# Reading the interface between a nanobody and a DUF721 protein

The target is a DUF721 domain-containing protein from Gammaproteobacteria, and the sequence used may represent just one domain.

Target sequence: MKHISEVLKNNLSNFKNISESLDKKTIILKSLKKNMGDLGQHITAAYLEKNNTLIIESINSEASSRIRFEELRIKKICEQLGFVPKKIKCLVKQGY

Starting nanobody (VHH), 121 residues: QVQLQESGGGLVQAGGSLRLSCAASRSLSGVNFTNWYRQPPGMQRELVATIVNLGTTVYADSVKGRFTISRDRARNTVYLQMNSLKPEDTGVYYCNAQSRNLRTGEVYDYWGQGTQVTVSS

Folding the sequences together gives this model.
Amino acid sequence: MKHISEVLKNNLSNFKNISESLDKKTIILKSLKKNMGDLGQHITAAYLEKNNTLIIESINSEASSRIRFEELRIKKICEQLGFVPKKIKCLVKQGY
Amino acid sequence: QVQLQESGGGLVQAGGSLRLSCAASRSLSGVNFTNWYRQPPGMQRELVATIVNLGTTVYADSVKGRFTISRDRARNTVYLQMNSLKPEDTGVYYCNAQSRNLRTGEVYDYWGQGTQVTVSS
Repeated sequence: MKHISEVLKNNLSNFKNISESLDKKTIILKSLKKNMGDLGQHITAAYLEKNNTLIIESINSEASSRIRFEELRIKKICEQLGFVPKKIKCLVKQGY
Repeated sequence: QVQLQESGGGLVQAGGSLRLSCAASRSLSGVNFTNWYRQPPGMQRELVATIVNLGTTVYADSVKGRFTISRDRARNTVYLQMNSLKPEDTGVYYCNAQSRNLRTGEVYDYWGQGTQVTVSS
């Protein structure tokens, strides 16, 4: 069983890489919007940068300030998604 | 170790509906994602739908609005409701569960054997 499982894992490696890349951006944003109550409606984007910083963009500075106070809640959501960001950075989307 | 078994596939006319089931041998509470993939004849396996442990769902653009992923925690079962089926939905559908070790970053995959869905015109 171990040998068969290992062979199947290796043969499917390309599918895993493609799947993981495609799903994470959408899952992060939708999970934050779903699990942060009314504040989630004010989140316009969420994504990881290469230095493992989670960027959260919001509609205005008031929403951005409120999101900063929710860091522990955001980290718990990320843990359920299978990662832990080193840093969370809250930005206001340009043009609001 | 988690064992996954798909069921509910079959032959259906275009415009029809099928519901796929993925029964897990134990609770999926320690799993980050449960997914449905499909493999059309002679093509690469592609992600169709995802449900995360928190309940968030995500769909491929090609099935959005027609397919719904859901789960029954008490039965350790994840479903894929497929409506308005098209011939291009034909393929082998696989259930997949993923868990990530937060300390090591290792991904653990569990796959079912697949169930055939054939949509005739």

The site was largely helical. Binder CDR1 and CDR2 met target residues T26 to K34 and I77 to L81, CDR3 reached target K16, K24 and E79 to V84, and the framework touched target L12 and F15. Numbering is sequential along each chain and follows no antibody scheme.

All structures and outcomes here are computed, and none has been confirmed by experiment. Each design was made by substituting nanobody residues in the best design so far, then compared with it.

## Design 1: V107E, D109W

V107E and D109W, both in CDR3, left predicted binding about the same and were not kept. Position 107 had no steady contact either way. In a shifted pose, W109 traded the aspartate's salt bridge with target K16 for packing on target F15 and I18, suggesting that the salt bridge was replaceable.

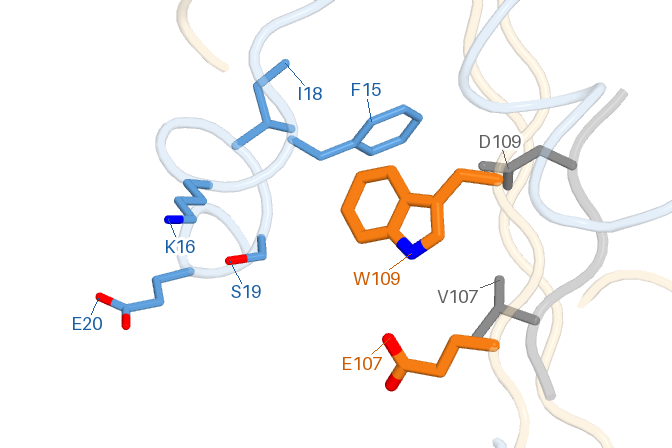
D109W and V107E near target F15, K16 and I18, with old side chains in gray, new ones in orange and target residues in blue. Dashes in these pictures mark polar contacts in a single prediction; the discussion ignores those that don't recur across predictions.

## Design 2: F33Y, T56N, L102Y

Combining F33Y (CDR1), T56N (CDR2) and L102Y (CDR3) was predicted to diminish binding. F33 had packed on target I27 and L81, T56 had met target K30 and hydrogen-bonded to S31, and L102 had rested on target E79 and G82 to V84. No reliable pose emerged, so the responsible substitution could not be identified.

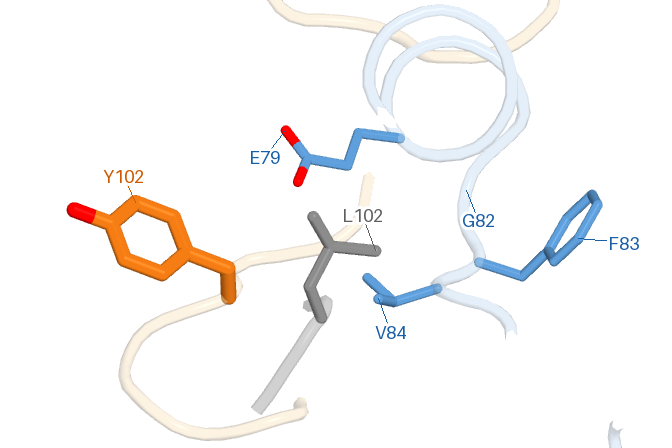
L102Y, laid onto the earlier pose, beside target E79, G82, F83 and V84.

## Design 3: N32G, F33S

The CDR1 pair N32G and F33S was predicted to bind worse. N32 had hydrogen-bonded to the backbone of target Q80, and both original residues had packed on target L81. The model could not place the variant with confidence, plausibly because glycine and serine leave little side chain to cover a hydrophobic patch.

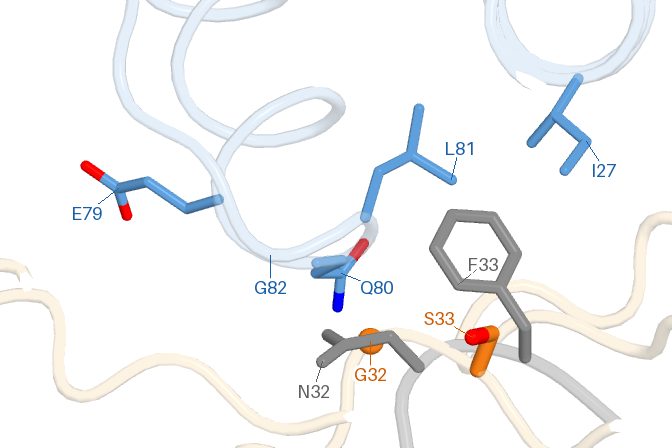
N32G and F33S with target I27, Q80 and L81.

## Design 4: V52T, D109N

V52T in CDR2 and D109N in CDR3 gave a predicted gain, and this became the best design so far. Valine had packed on target I27 and L81; the similarly shaped but more polar threonine kept only L81, which binder L54 now also reached. N109 gave up the salt bridge to target K16 without a steady replacement. These contacts do not clearly explain the gain.

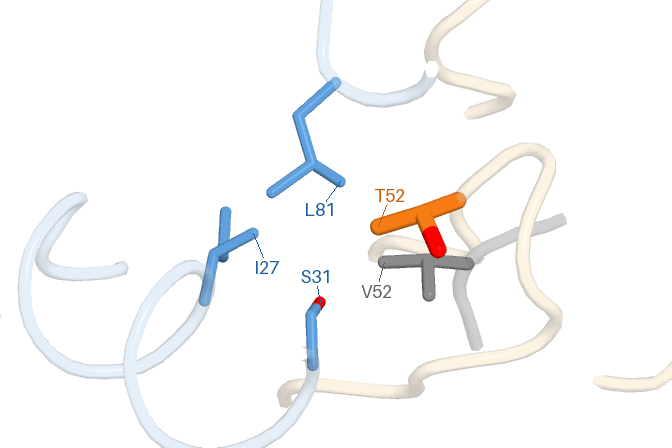
V52T near target I27, S31 and L81.

## Design 5: F33W, T52A, T57W

With F33W in CDR1 and T52A and T57W in CDR2, the modelled interface deteriorated sharply. F33 had lain against target I27 and T52 against target L81, while the backbone of T57 had hydrogen-bonded to target K30. The variant had no dependable pose. Added bulk, lost packing at position 52, or both may have spoiled the fit.

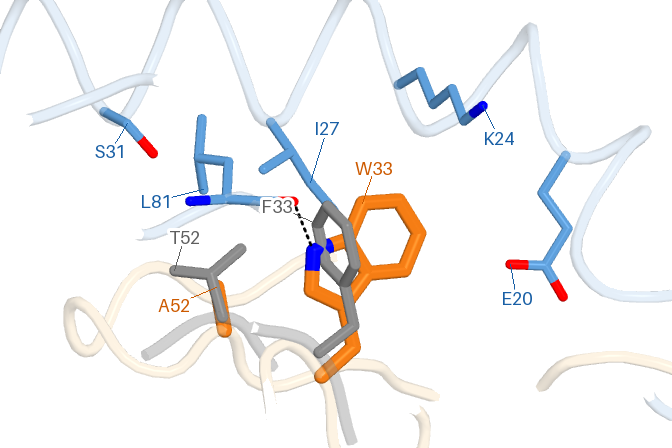
F33W and T52A near target K24, I27 and L81.

## Design 6: Q98L, V107D

Q98L and V107D in CDR3 were predicted to boost binding, and both were carried forward. Neither position had held a steady contact. Now, in a shifted pose, L98 packed on target F15, I18 and S19, and D107 on F15. Binder R100 also reached F15, and binder F33 gained target L22. Replacing a polar amide with leucine plausibly suited this greasy helical face, although the pair was not tested separately.

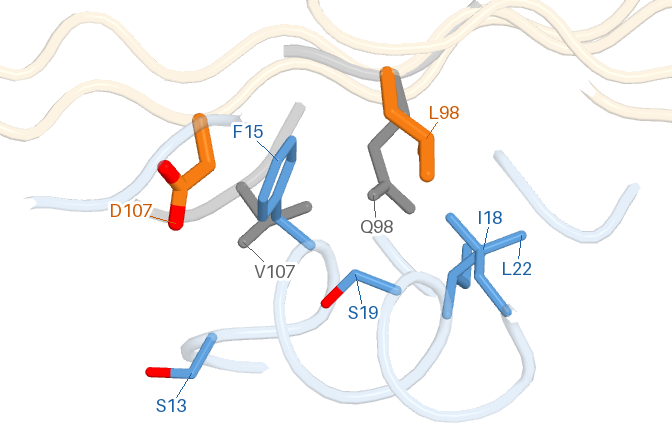
Q98L and V107D near target F15, I18 and S19, with the old binder laid onto the new pose.

## Design 7: S99N, D107E

Predicted binding was essentially unchanged by the CDR3 substitutions S99N and D107E, which were not adopted. Position 99 only grazed target F15 as either residue, and glutamate packed on F15 as aspartate had. The exact length of the acidic side chain seemed to matter little.

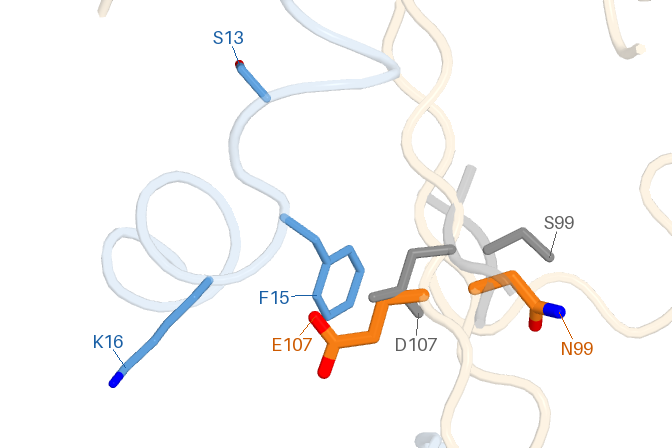
D107E and S99N near target S13, F15 and K16.

## Design 8: S29A, T34I, E106R

The modelled interface improved with S29A and T34I in CDR1 and E106R in CDR3, making this the best design so far. None of these positions touched the target steadily before or after. An indirect effect on loop shape or overall charge is possible, but the contacts offer no explanation.

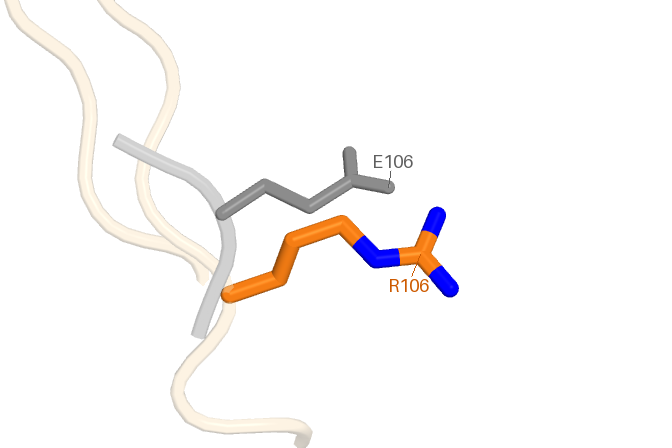
E106R, with no target residue close enough to be drawn.

## Design 9: F33P, T52V

F33P in CDR1 and T52V in CDR2 brought a large predicted loss. F33 had covered target L22, I27 and L81, and T52 had packed on L81; the variant could not be placed reliably. Since valine had been accommodated in the starting design, proline is the likelier cause. It removes the aromatic ring and constrains the loop backbone.

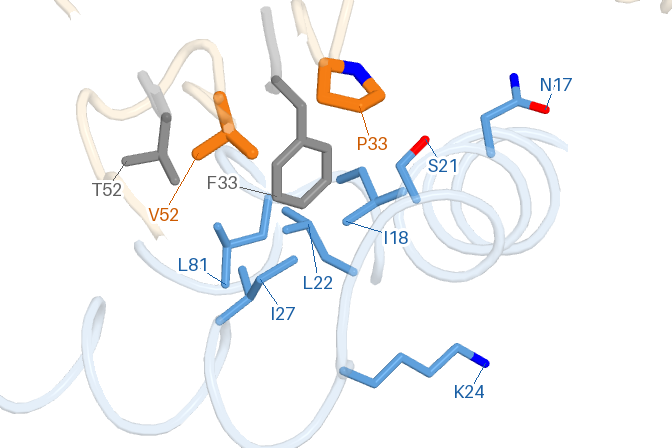
F33P and T52V near target L22, I27 and L81.

## Design 10: L98F, S99G

A design carrying L98F and S99G in CDR3 was predicted to bind far worse. Leucine had packed on target F15 and I18, whereas phenylalanine met target N17 in a shifted pose, and G99 lost serine's faint touch on F15. Binder F33 swapped target L22 for I18, binder L102 lost target V84, and binder D107 lost F15. The ring may have fitted poorly, or glycine may have loosened the loop.

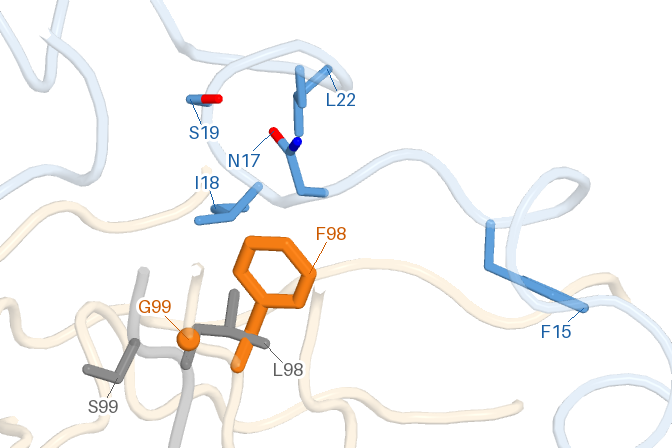
L98F and S99G near target F15, N17 and I18.

## Design 11: F33Y, L98I

F33Y in CDR1 and L98I in CDR3 were predicted to improve binding and became part of the best design so far. Tyrosine kept phenylalanine's packing on target L22, I27 and L81 and added a hydrogen bond to the L81 backbone. Isoleucine held target F15 and I18 and also reached S19, while framework W111 gained a hydrogen bond to the backbone of target L12.

Both substitutions preserved hydrophobic contact while adding to it or to polar bonding, so either could have helped. F33Y had also appeared in design 2, with different partners and on a different background, which shows why a combined result cannot be assigned to each member.

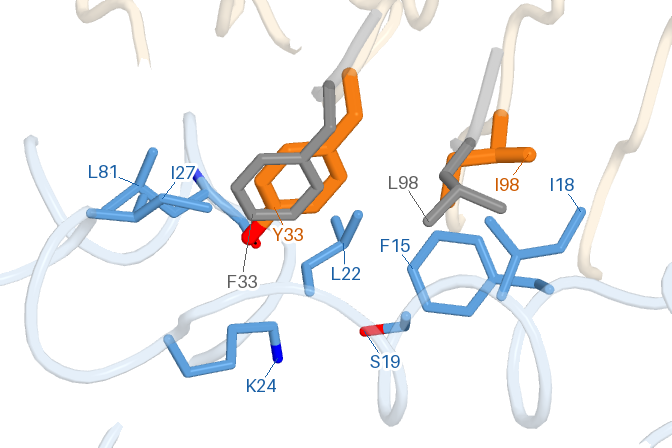
F33Y and L98I with target F15, I18, S19, L22, I27 and L81.

## Design 12: I98P, S99T

I98P and S99T in CDR3 were predicted to diminish binding greatly. I98 had packed on target F15, I18 and S19, while S99 had only brushed F15. No trustworthy pose was found. Proline probably cost that packing and bent the loop, though a contribution from threonine cannot be excluded.

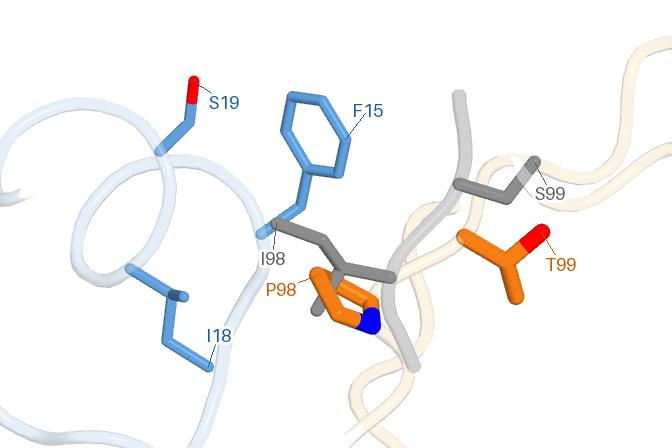
I98P and S99T, laid onto the earlier pose, near target F15, I18 and S19.

## Design 13: N32E, D107Y

A large predicted loss followed N32E in CDR1 and D107Y in CDR3. Glutamate only skimmed target Q80 to G82, losing asparagine's hydrogen bond to the Q80 backbone and its packing on L81. Unlike an amide, a carboxylate cannot donate a hydrogen bond to a backbone carbonyl, which may have mattered. Position 107 moved from target F15 to I18 as the pose shifted, and binder R45, I98 and R100 lost target L12, S19 and F15, respectively.

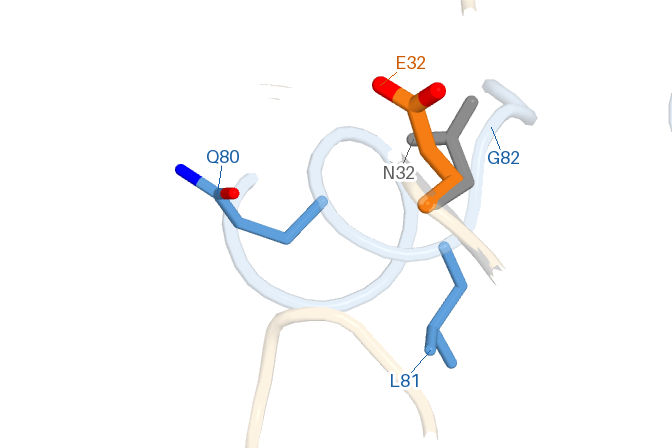
N32E near target Q80, L81 and G82, with the old binder laid onto the new pose.

## Design 14: Y33W, Y108H

The modelled interface deteriorated markedly with Y33W in CDR1 and Y108H in CDR3. Tryptophan kept target I27 and the hydrogen bond to the L81 backbone, but packed on target F15 in place of L22 and L81. H108 lost tyrosine's slight contact with F15. Binder N32 gained a hydrogen bond to the backbone of target E79, yet binder R45 and N109 lost contacts with target L12, and binder I98 lost target S19. The larger ring may have disturbed the surrounding fit.

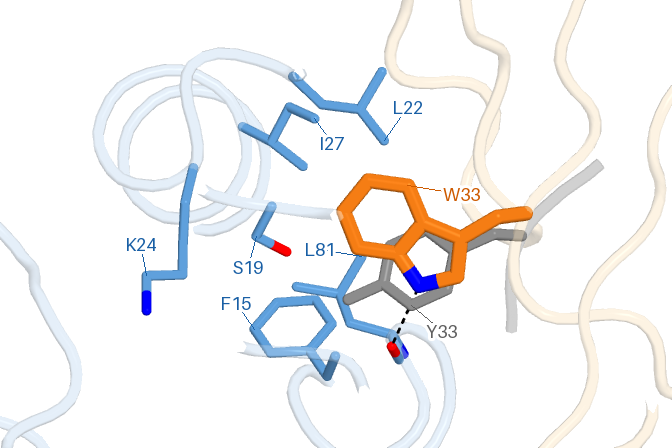
Y33W among target F15, L22, I27 and L81.

## Design 15: L54Y, T56S

L54Y and T56S in CDR2 were predicted to bind much worse. L54 had packed on target I77, Q80 and L81, with its backbone hydrogen-bonded to target K34. T56 had packed on target K30 and bonded to S31. With no credible pose to inspect, crowding by tyrosine and loss of threonine's methyl group both remain possible causes.

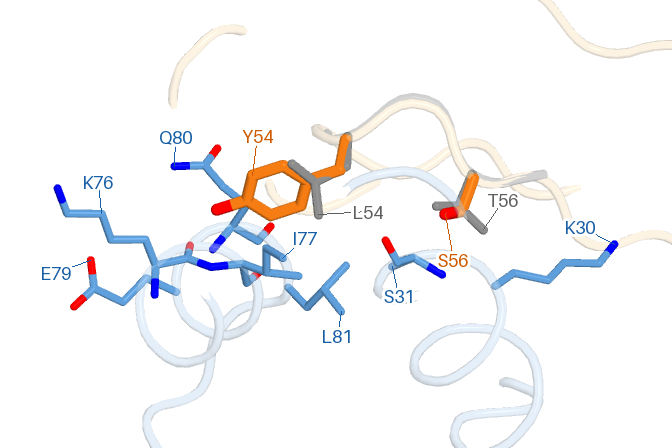
L54Y and T56S, laid onto the earlier pose, near target K30, S31, I77, Q80 and L81.

## Design 16: V58A, N96D

V58A in CDR2 and N96D in CDR3 produced a large predicted loss. V58 had lightly touched target D23, T26 and I27; alanine packed on I27, and position 96 still only grazed target I18. The pose shifted, however. Binder T50, T56 and R100 gained packing, but binder N32 lost target L81, and binder Y33 lost target L22 and I27. Even peripheral residues may help to seat the central ones.

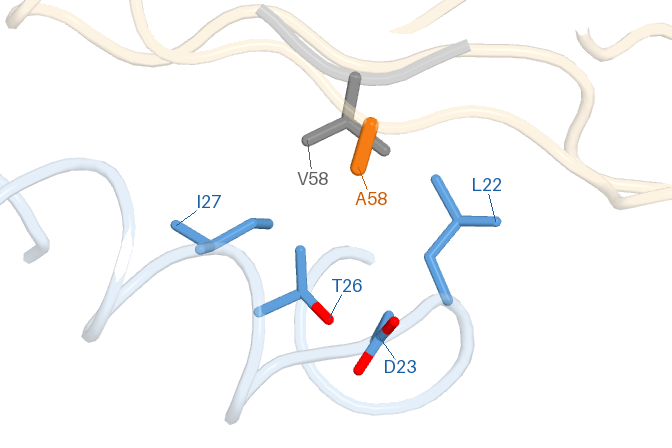
V58A near target D23, T26 and I27.

## Design 17: Y33N, I98A

With Y33N in CDR1 and I98A in CDR3, predicted binding fell steeply. Asparagine kept only a glancing contact with target L81, where tyrosine had bonded to it and covered L22 and I27 too. Alanine lost target F15, I18 and S19. The pose moved, and binder R45, L47 and R100 lost packing as well. Both smaller residues probably left hydrophobic surface uncovered.

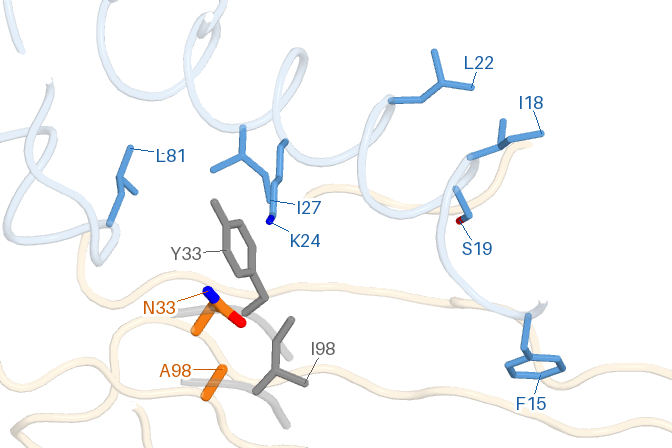
Y33N and I98A near target F15, I18, L22, I27 and L81.

## Design 18: N32D, T56Y, R100N

N32D (CDR1), T56Y (CDR2) and R100N (CDR3) were together predicted to bind far worse. The original residues had engaged target Q80 and L81, K30 and S31, and F15, respectively. The variant's placement was too uncertain to interpret. As in design 13, an acid replaced the amide at position 32, but the bulkier Y56 or shorter N100 could also be responsible.

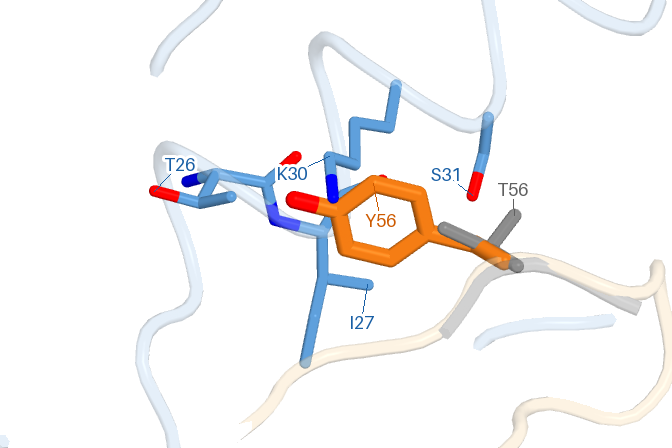
T56Y, laid onto the earlier pose, near target T26, I27, K30 and S31.

## Design 19: L54F, N109Y

L54F in CDR2 and N109Y in CDR3 made the modelled interface much worse. Phenylalanine kept target I77, Q80 and L81 and added S31 and N35, but the backbone hydrogen bond to target K34 disappeared. N109, which by now bonded to the backbones of target L12 and S13 and packed on N14, gave way to a tyrosine packing on I18.

Binder Y37 and R100 gained hydrogen bonds, while binder R45 lost target L12 and binder I98 lost target F15 and S19. The new contacts apparently did not make up for those displaced.

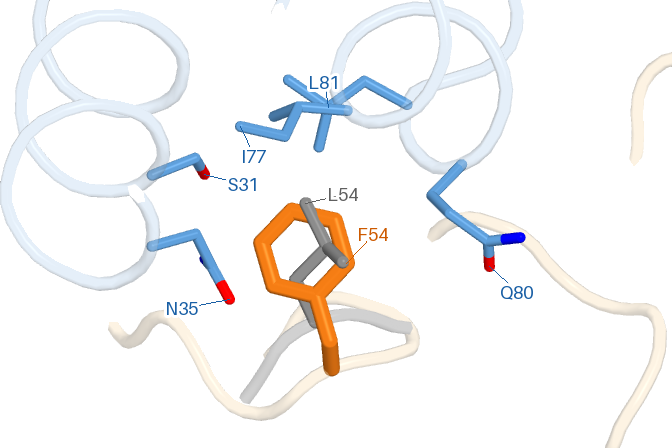
L54F among target S31, N35, I77, Q80 and L81.

## The best design overall

Design 11 ranked highest. It had a confidently modelled interface and was predicted to bind far better than the starting nanobody, from which it differed by S29A, F33Y, T34I, V52T, Q98I, E106R, V107D and D109N.

Final sequence: QVQLQESGGGLVQAGGSLRLSCAASRSLAGVNYINWYRQPPGMQRELVATITNLGTTVYADSVKGRFTISRDRARNTVYLQMNSLKPEDTGVYYCNAISRNLRTGRDYNYWGQGTQVTVSS

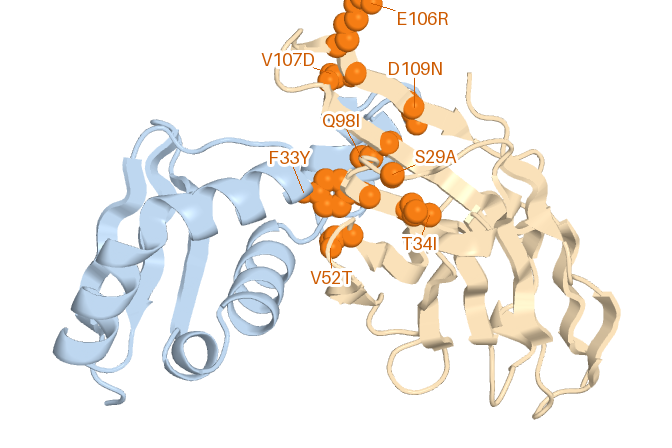
The final complex, with the target in pale blue, the binder in pale orange and side chains that differ from the start as orange spheres.

## What this target wants from a binder

The predictions favor covering two hydrophobic patches. At target L22, I27 and L81, binder position 33 suited phenylalanine or tyrosine, the latter also bonding to the L81 backbone. At target F15 and I18, binder position 98 suited leucine or isoleucine, with R100 and an acidic residue at 107 also resting on F15.

Around these patches, the predictions favor keeping the binder's N32 amide and N53 at target Q80, T52 and L54 against target L81, and L54 to T57 hydrogen-bonded along target K30, S31 and K34. Binder L102 covered target E79, G82 and F83, while N109 and framework Y37, R45 and W111 held the loop around target L12. The starting salt bridge to target K16 appeared dispensable.

The predictions argue against small residues or proline at binder positions 33 and 98, tryptophan at 33, aromatic rings at 54 and 98, acids at 32, and replacing T56. Because substitutions always came in groups, these are patterns across designs, and no single residue's effect was isolated.